# Editing a minibinder against 14-3-3 protein epsilon

The target is 14-3-3 protein epsilon.

Target sequence: MVKSMKNVAAMDVELTVEERNLLSVAYKNVIGARRASWRIISSLEQKQTEENKEGEGVLKMIQDYRQMVETELKTICKDILDVLDKHLIPSANMGESQVFYYKMKGDYHRYLAEFATGNDRKEAAENSLVAYKSASDIATDGLPPTHPIRLGLALNFSVFYYEILNSPDRACNLAKMAFDEAIAELDTLSEESYKDSTLIMQLLRDNLTLWTSDMQAESEEQTNDKVQDVEAEAQ

Starting binder: SMRLFLRAFRASTALQQKIMAARRSGSISAAEYDDFMGRNKALSRSNQEFADDEDILREILAGIDEVSREV

In silico complex, binder last:
Amino acid sequence: MVKSMKNVAAMDVELTVEERNLLSVAYKNVIGARRASWRIISSLEQKQTEENKEGEGVLKMIQDYRQMVETELKTICKDILDVLDKHLIPSANMGESQVFYYKMKGDYHRYLAEFATGNDRKEAAENSLVAYKSASDIATDGLPPTHPIRLGLALNFSVFYYEILNSPDRACNLAKMAFDEAIAELDTLSEESYKDSTLIMQLLRDNLTLWTSDMQAESEEQTNDKVQDVEAEAQ
Amino acid sequence: SMRLFLRAFRASTALQQKIMAARRSGSISAAEYDDFMGRNKALSRSNQEFADDEDILREILAGIDEVSREV
Repeated sequence: MVKSMKNVAAMDVELTVEERNLLSVAYKNVIGARRASWRIISSLEQKQTEENKEGEGVLKMIQDYRQMVETELKTICKDILDVLDKHLIPSANMGESQVFYYKMKGDYHRYLAEFATGNDRKEAAENSLVAYKSASDIATDGLPPTHPIRLGLALNFSVFYYEILNSPDRACNLAKMAFDEAIAELDTLSEESYKDSTLIMQLLRDNLTLWTSDMQAESEEQTNDKVQDVEAEAQ
Repeated sequence: SMRLFLRAFRASTALQQKIMAARRSGSISAAEYDDFMGRNKALSRSNQEFADDEDILREILAGIDEVSREV
């Protein structure tokens, strides 16, 4: 699927909504497996290090596998980012498509930042920030606050502030602003998209609850809650 | 029902704000906060799951109102 959708993107014609969603799903599936593997192997590496097994052959094998997964993640991210920069973004004429593609660019730079360290992390984080800001400027000018793509952008941009920049205040402010603006215009929702929009609004609300609890909690919280984001493939 | 669904969504949003304000003022305990927030989250999830069932949506609205009165 990825190869077929790359061939369509290279035609330099603006994709339909269906084609855009298929492209997003294809890359999500490919990268999702590697991100999951990376999280598992990194957790195992942490455990082996905490058990003081650094001199043993098992830890080296774990580290070698992690590095292989990181190389695959870099290849996947750079592949879609190249397609975005060379074909998809230049071909986007509609504000909705532009928001969608700049959000994707932000997302895949964020994925690079998830495992990067030092200067590579700073570079990926800066590129992610610039892309999300470009998407936000276009969305604020051209999409209603209840639009699923605008809400999904706000969700993922807030996750970027929280997880990559370690800025809970900025994450909460962005998510709260997006939620409150959408709440004020709920009666503008379409019959076609109200379930999608409110689902994303629920995710914004869930993250705000989790993040506010972390900042003000005087007692331990449940550890099973997970920060939520959304891929734009379902829109 | 889109109208009924959105009414329940608005009510759940308002209830969450009420619970958080009650916790901040000290009128409910940490344990009561966790209980109310958990019940509201379950109602909100049911609203999404049963968005096309008006009988269930009316039950969800009644459930939200009940929790709100307890806060």

All structures and outcomes here come from computed models of the complex, and none is measured.

## F5Y+F9Y

Q: What happens when two phenylalanines in the binder's first helix become tyrosines?

A: Predicted affinity falls sharply from the starting design, which remains the parent. Tyr5 keeps its packing against target Tyr194 and Thr198 and adds a hydrogen bond to Thr198. Tyr9 shifts from target Leu186 to Ile183 and bonds to the backbone of Gln202. Burying a hydroxyl in that greasy patch may cost more than the bond repays, though neither edit is tested alone.

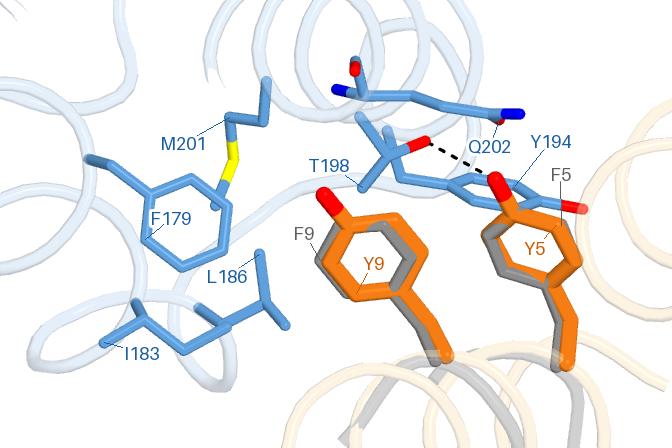
F5Y+F9Y near target Ile183, Tyr194, Thr198 and Gln202, with old side chains gray, new ones orange and target residues blue. Dashes in these pictures mark polar contacts in a single prediction; some don't hold up in repeat predictions, and the text doesn't count them.

## M2V+L6S

Q: How do smaller side chains fare near the start of the first helix?

A: This mutant scores far below the parent. Binder Met2 spans target Leu189, Ser190, Glu191 and Tyr194, while valine reaches only Glu191 and Tyr194. Binder Leu6 also rests on Leu189, but serine touches Leu186 instead. New hydrogen bonds elsewhere apparently cannot make up for the lost hydrophobic cover.

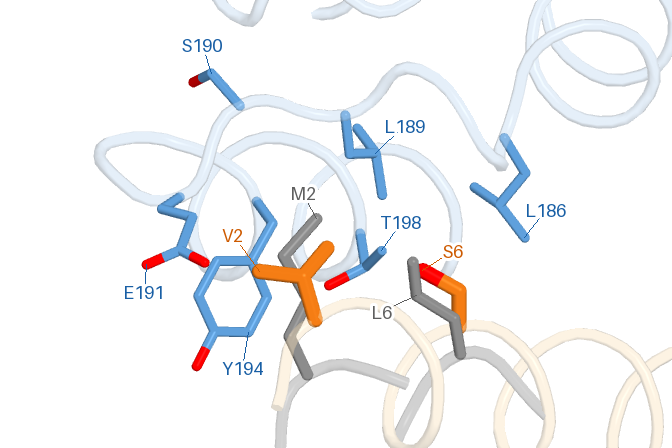
M2V+L6S beside target Leu186, Leu189, Glu191 and Tyr194.

## L6D+D52A

Q: What if the first helix gains an aspartate and the loop after the second helix loses one?

A: The mutant comes out far behind in the prediction, with no reliable placement on the target. In the parent, Leu6 meets target Leu189 and Asp52 forms a salt bridge with target Lys195. Putting a charge against leucine and removing the bridge could both contribute.

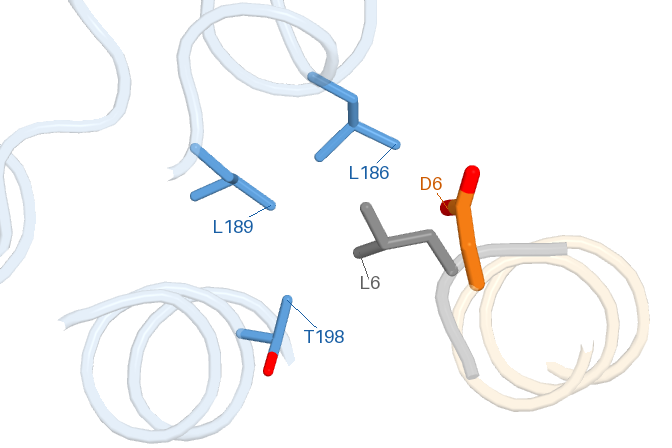
L6D with target Leu186, Leu189 and Thr198.

## Q16V

Q: What does valine do in place of the first helix's Gln16?

A: Predicted affinity drops steeply, and the binding pose becomes uncertain. The parent's glutamine hydrogen-bonds to target Arg205 and Thr209. Valine's short, nonpolar side chain can make neither bond, which suggests that these polar contacts help anchor the helix.

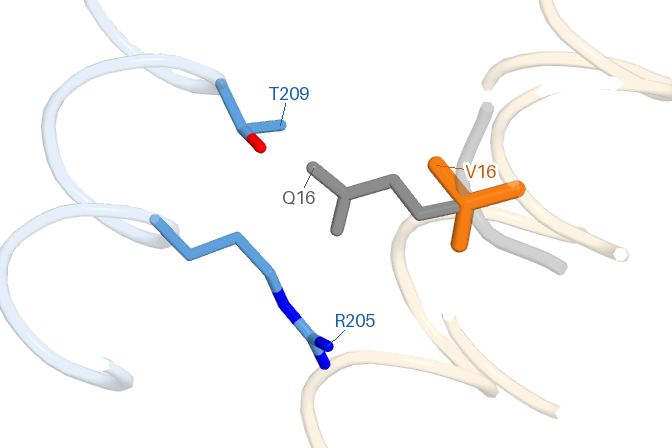
Q16V laid onto the parent's pose, beside target Arg205 and Thr209.

## L6I

Q: Does it matter which leucine isomer occupies binder position 6?

A: The mutant scores about level with the parent, so Leu6 stays. Isoleucine still leans on target Leu189, although binder Met2 slips off target Ser190. The site seems to accept either shape at this size and greasiness.

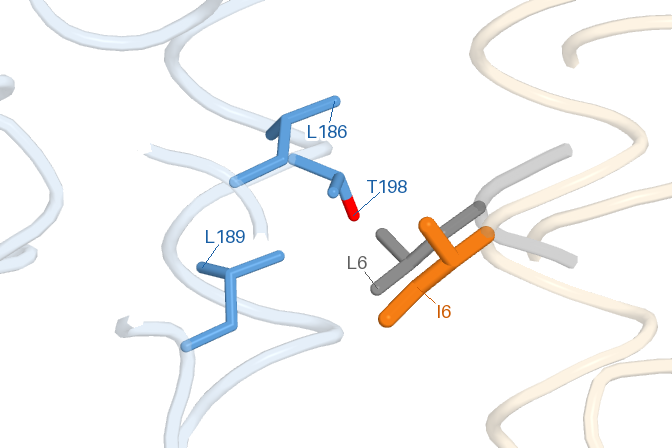
L6I near target Leu186, Leu189 and Thr198.

## N40D

Q: How does a negative charge at position 40 of the second helix fare?

A: Predicted affinity is essentially unchanged, and the edit is not kept. Asparagine and aspartate both only graze target Arg205, probably too lightly for the opposite charges to matter.

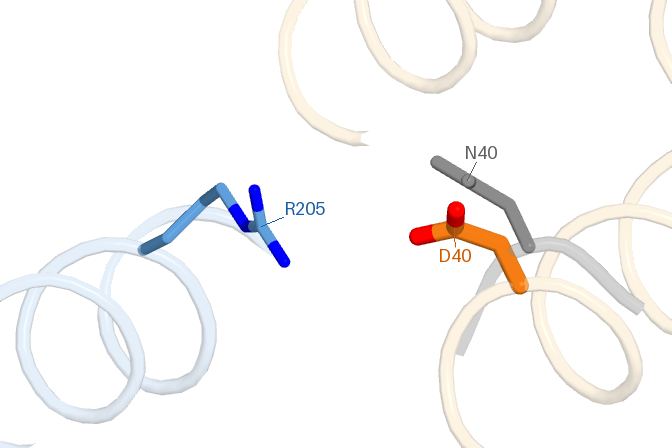
N40D and target Arg205.

## F5H+Q48L

Q: What comes of histidine in the first helix together with leucine in the second?

A: Predicted affinity rises, and this mutant becomes the parent. His5 keeps a ring against target Tyr194 and Thr198 and adds a hydrogen bond to Thr198. Leu48 gives up glutamine's bond to that same threonine but lies across target Thr198, Leu199 and Gln202.

Elsewhere, binder Phe9 reaches Gln202 and binder Lys41 pairs with target Asp225, while the binder's Met37 and Ser44 lose their respective links to target Thr209 and Arg205. Histidine may take over the polar role as leucine broadens the packing, but the credit belongs to the pair.

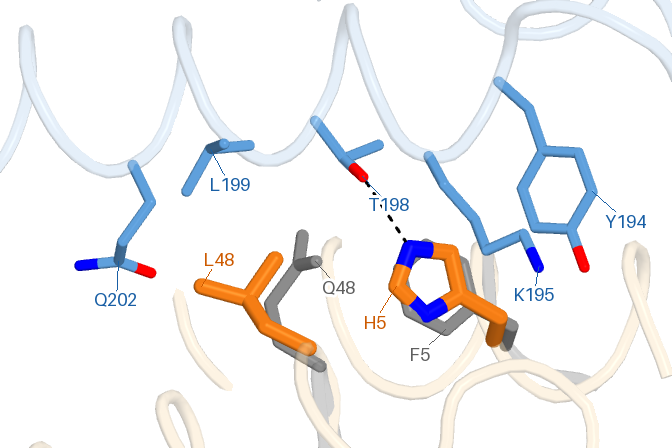
F5H+Q48L against target Tyr194, Thr198, Leu199 and Gln202.

## R10V+E54P

Q: What follows from valine in the first helix and proline in the third?

A: The mutant comes out ahead in the prediction, and both edits carry forward. Binder Arg10 packs against target Leu186 and forms a salt bridge with Asp187, whereas valine only brushes Leu186. Position 54 has no lasting contact with the target as either residue. Binder Ser44 regains its bond to target Arg205, and binder Phe9 leaves Thr198. These contacts do not readily explain the gain.

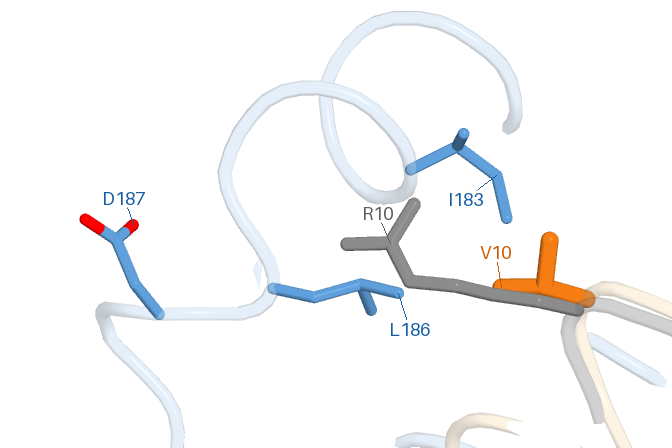
R10V near target Ile183, Leu186 and Asp187.

## S12L+Q16S

Q: What if the first helix takes leucine at position 12 and serine at 16?

A: This pair scores below the parent and is dropped. Binder Ser12 hydrogen-bonds to target Arg205, and binder Gln16 to Arg205 and Thr209. Their replacements make only glancing contact. Leucine has no polar group and serine is probably too short, so lost hydrogen bonding is the likely cause.

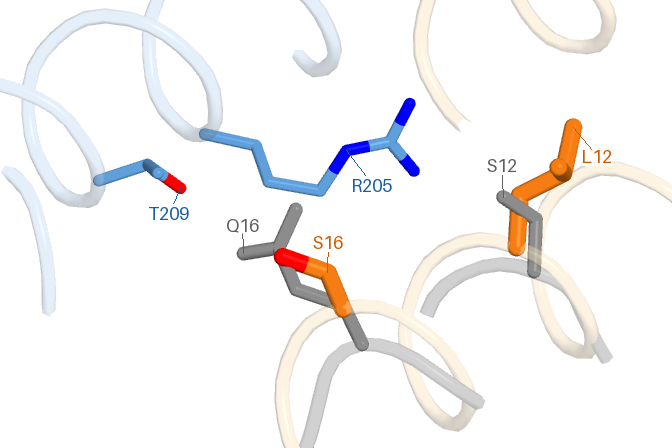
S12L+Q16S beside target Arg205 and Thr209.

## R45D

Q: What does reversing the charge at position 45 of the second helix do?

A: Predicted affinity rises, making this the new parent. Arg45 has no steady partner on the target, but Asp45 hydrogen-bonds to target Gln202. Binder Lys41 also switches its salt bridge from target Asp225 to Asp206. The gain belongs to this one edit, plausibly because it ties the second helix more closely to the target helix bearing Gln202 and Asp206.

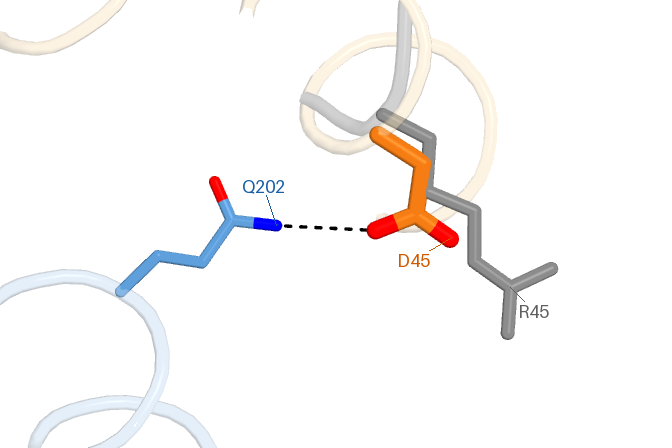
R45D and target Gln202.

## K41S+D52W

Q: How does the binder respond to serine in the second helix and tryptophan in the following loop?

A: It scores far below the parent, and no dependable pose emerges. The parent's Lys41 pairs with target Asp206, while its Asp52 pairs with target Lys195 and hydrogen-bonds to Tyr194. Neither replacement can form a salt bridge, and tryptophan's bulk may add to the trouble.

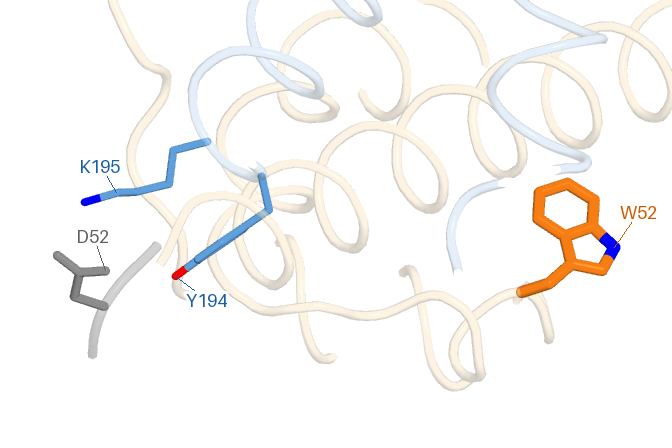
D52W laid onto the parent's pose, near target Tyr194 and Lys195.

## L6V+D45P

Q: What about valine in the first helix combined with proline in the second?

A: The mutant comes out behind in the prediction. Val6 meets target Leu186 in place of Leu189, and Pro45 loses aspartate's bond to target Gln202. Binder Ser44 and Leu48 also lose contact with target Arg205 and Thr198, respectively. Proline may distort the helix, though its effect cannot be separated from valine's.

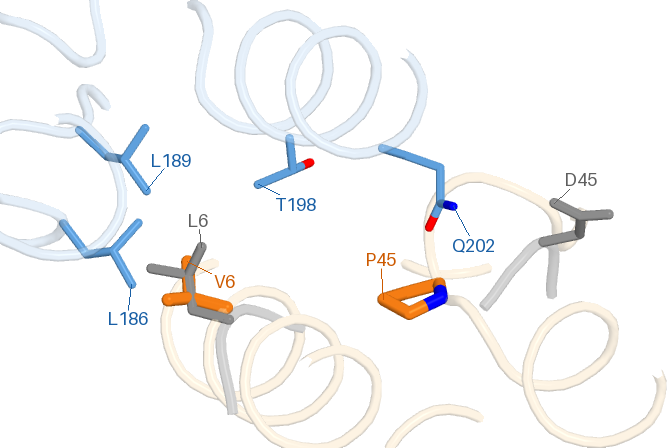
L6V+D45P with target Leu186, Leu189, Thr198 and Gln202.

## F9R

Q: What happens when arginine replaces the first helix's Phe9?

A: Predicted affinity falls a long way. Phenylalanine nestles among target Phe179, Ile183, Met201 and Gln202. Arginine hydrogen-bonds to Gln202 and the Thr198 backbone but abandons Phe179 and Met201, and binder Asp45 loses its own bond to Gln202. The new charge also sits close to target Arg205. Repulsion and poorer packing probably outweigh the added bonds.

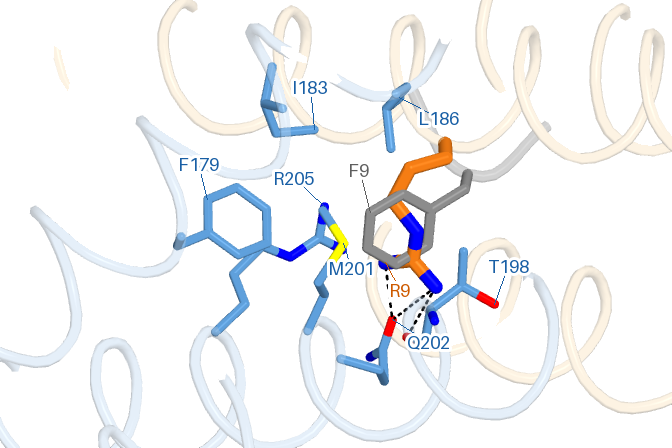
F9R among target Phe179, Ile183, Met201, Gln202 and Arg205.

## L6N+L48F

Q: What if a leucine in the first helix becomes asparagine and one in the second becomes phenylalanine?

A: The result scores far below the parent. Phe48 touches the same target residues as Leu48. Asn6, however, only skims target Leu189, and binder Met2 loses Leu189 and Ser190. That points toward position 6, although the larger ring could also contribute.

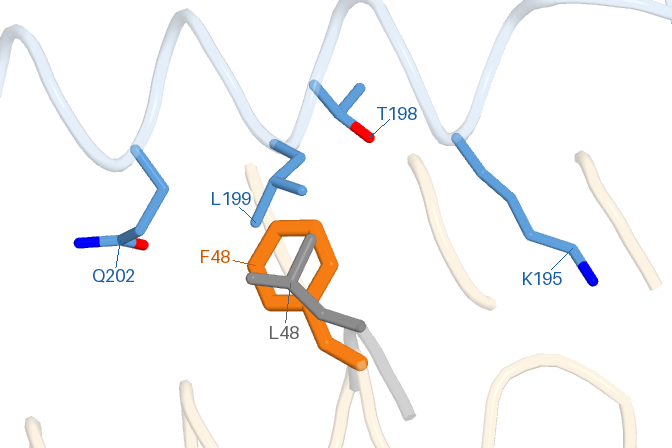
L48F near target Thr198, Leu199 and Gln202.

## M2P+Q16N

Q: How does the first helix fare with proline at position 2 and a shorter amide at 16?

A: This mutant lands far behind in the prediction, without a trustworthy pose. Proline lacks the reach that lets Met2 cover the target's Leu189 to Glu191 loop. Asparagine may likewise fall short of target Arg205 and Thr209, which Gln16 engages.

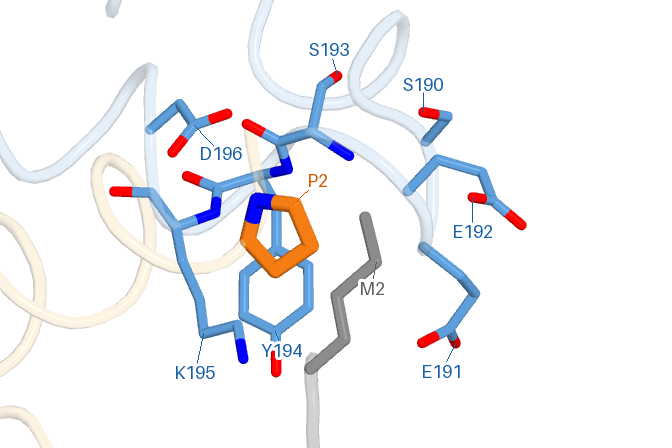
M2P laid onto the parent's pose, beside target Ser190, Glu191 and Tyr194.

## F5H+R10V+R45D+Q48L+E54P

The best design of the series carries these five edits, and its predicted affinity is far above the starting binder's.

Final binder: SMRLHLRAFVASTALQQKIMAARRSGSISAAEYDDFMGRNKALSDSNLEFADDPDILREILAGIDEVSREV

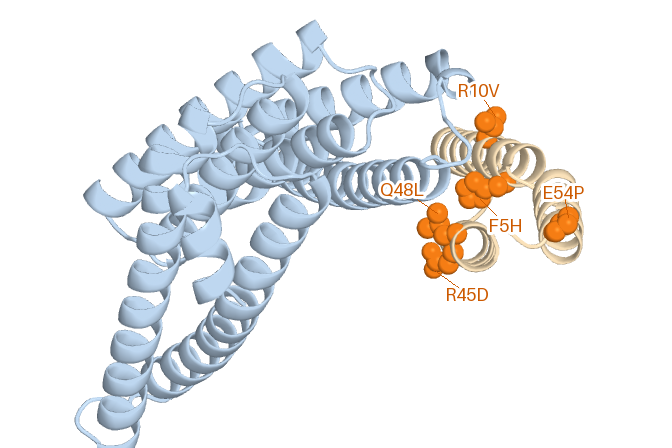
The final complex, with the target pale blue, the binder pale orange and side chains that differ from the start as orange spheres.

## What this target wants from a binder

On the binder's first helix, the predictions favor hydrophobic side chains followed by polar ones. Long Met2 and a leucine-sized residue at position 6 cover the target loop around Leu189, while Phe9 fills the patch formed by target Phe179, Ile183 and Met201. Binder Ser12 and Thr13 then hydrogen-bond to target Arg205, and a full-length Gln16 reaches target Thr209.

Around target Thr198, the favored combination is binder His5 with Leu48. The rest of the second helix and its loop supply mostly polar partners: Ser44 and Asp45 for target Gln202, Lys41 for target Asp206, and Asp52 for target Lys195.

The clearest things to avoid are arginine at binder position 9 and valine at 16. Paired edits also argue against shortening positions 2 and 16, small or polar residues at 6, proline at 45, and removing the salt bridges of Lys41 and Asp52. An extra hydrogen bond does not guarantee higher predicted affinity, especially when it brings a polar group into a hydrophobic patch.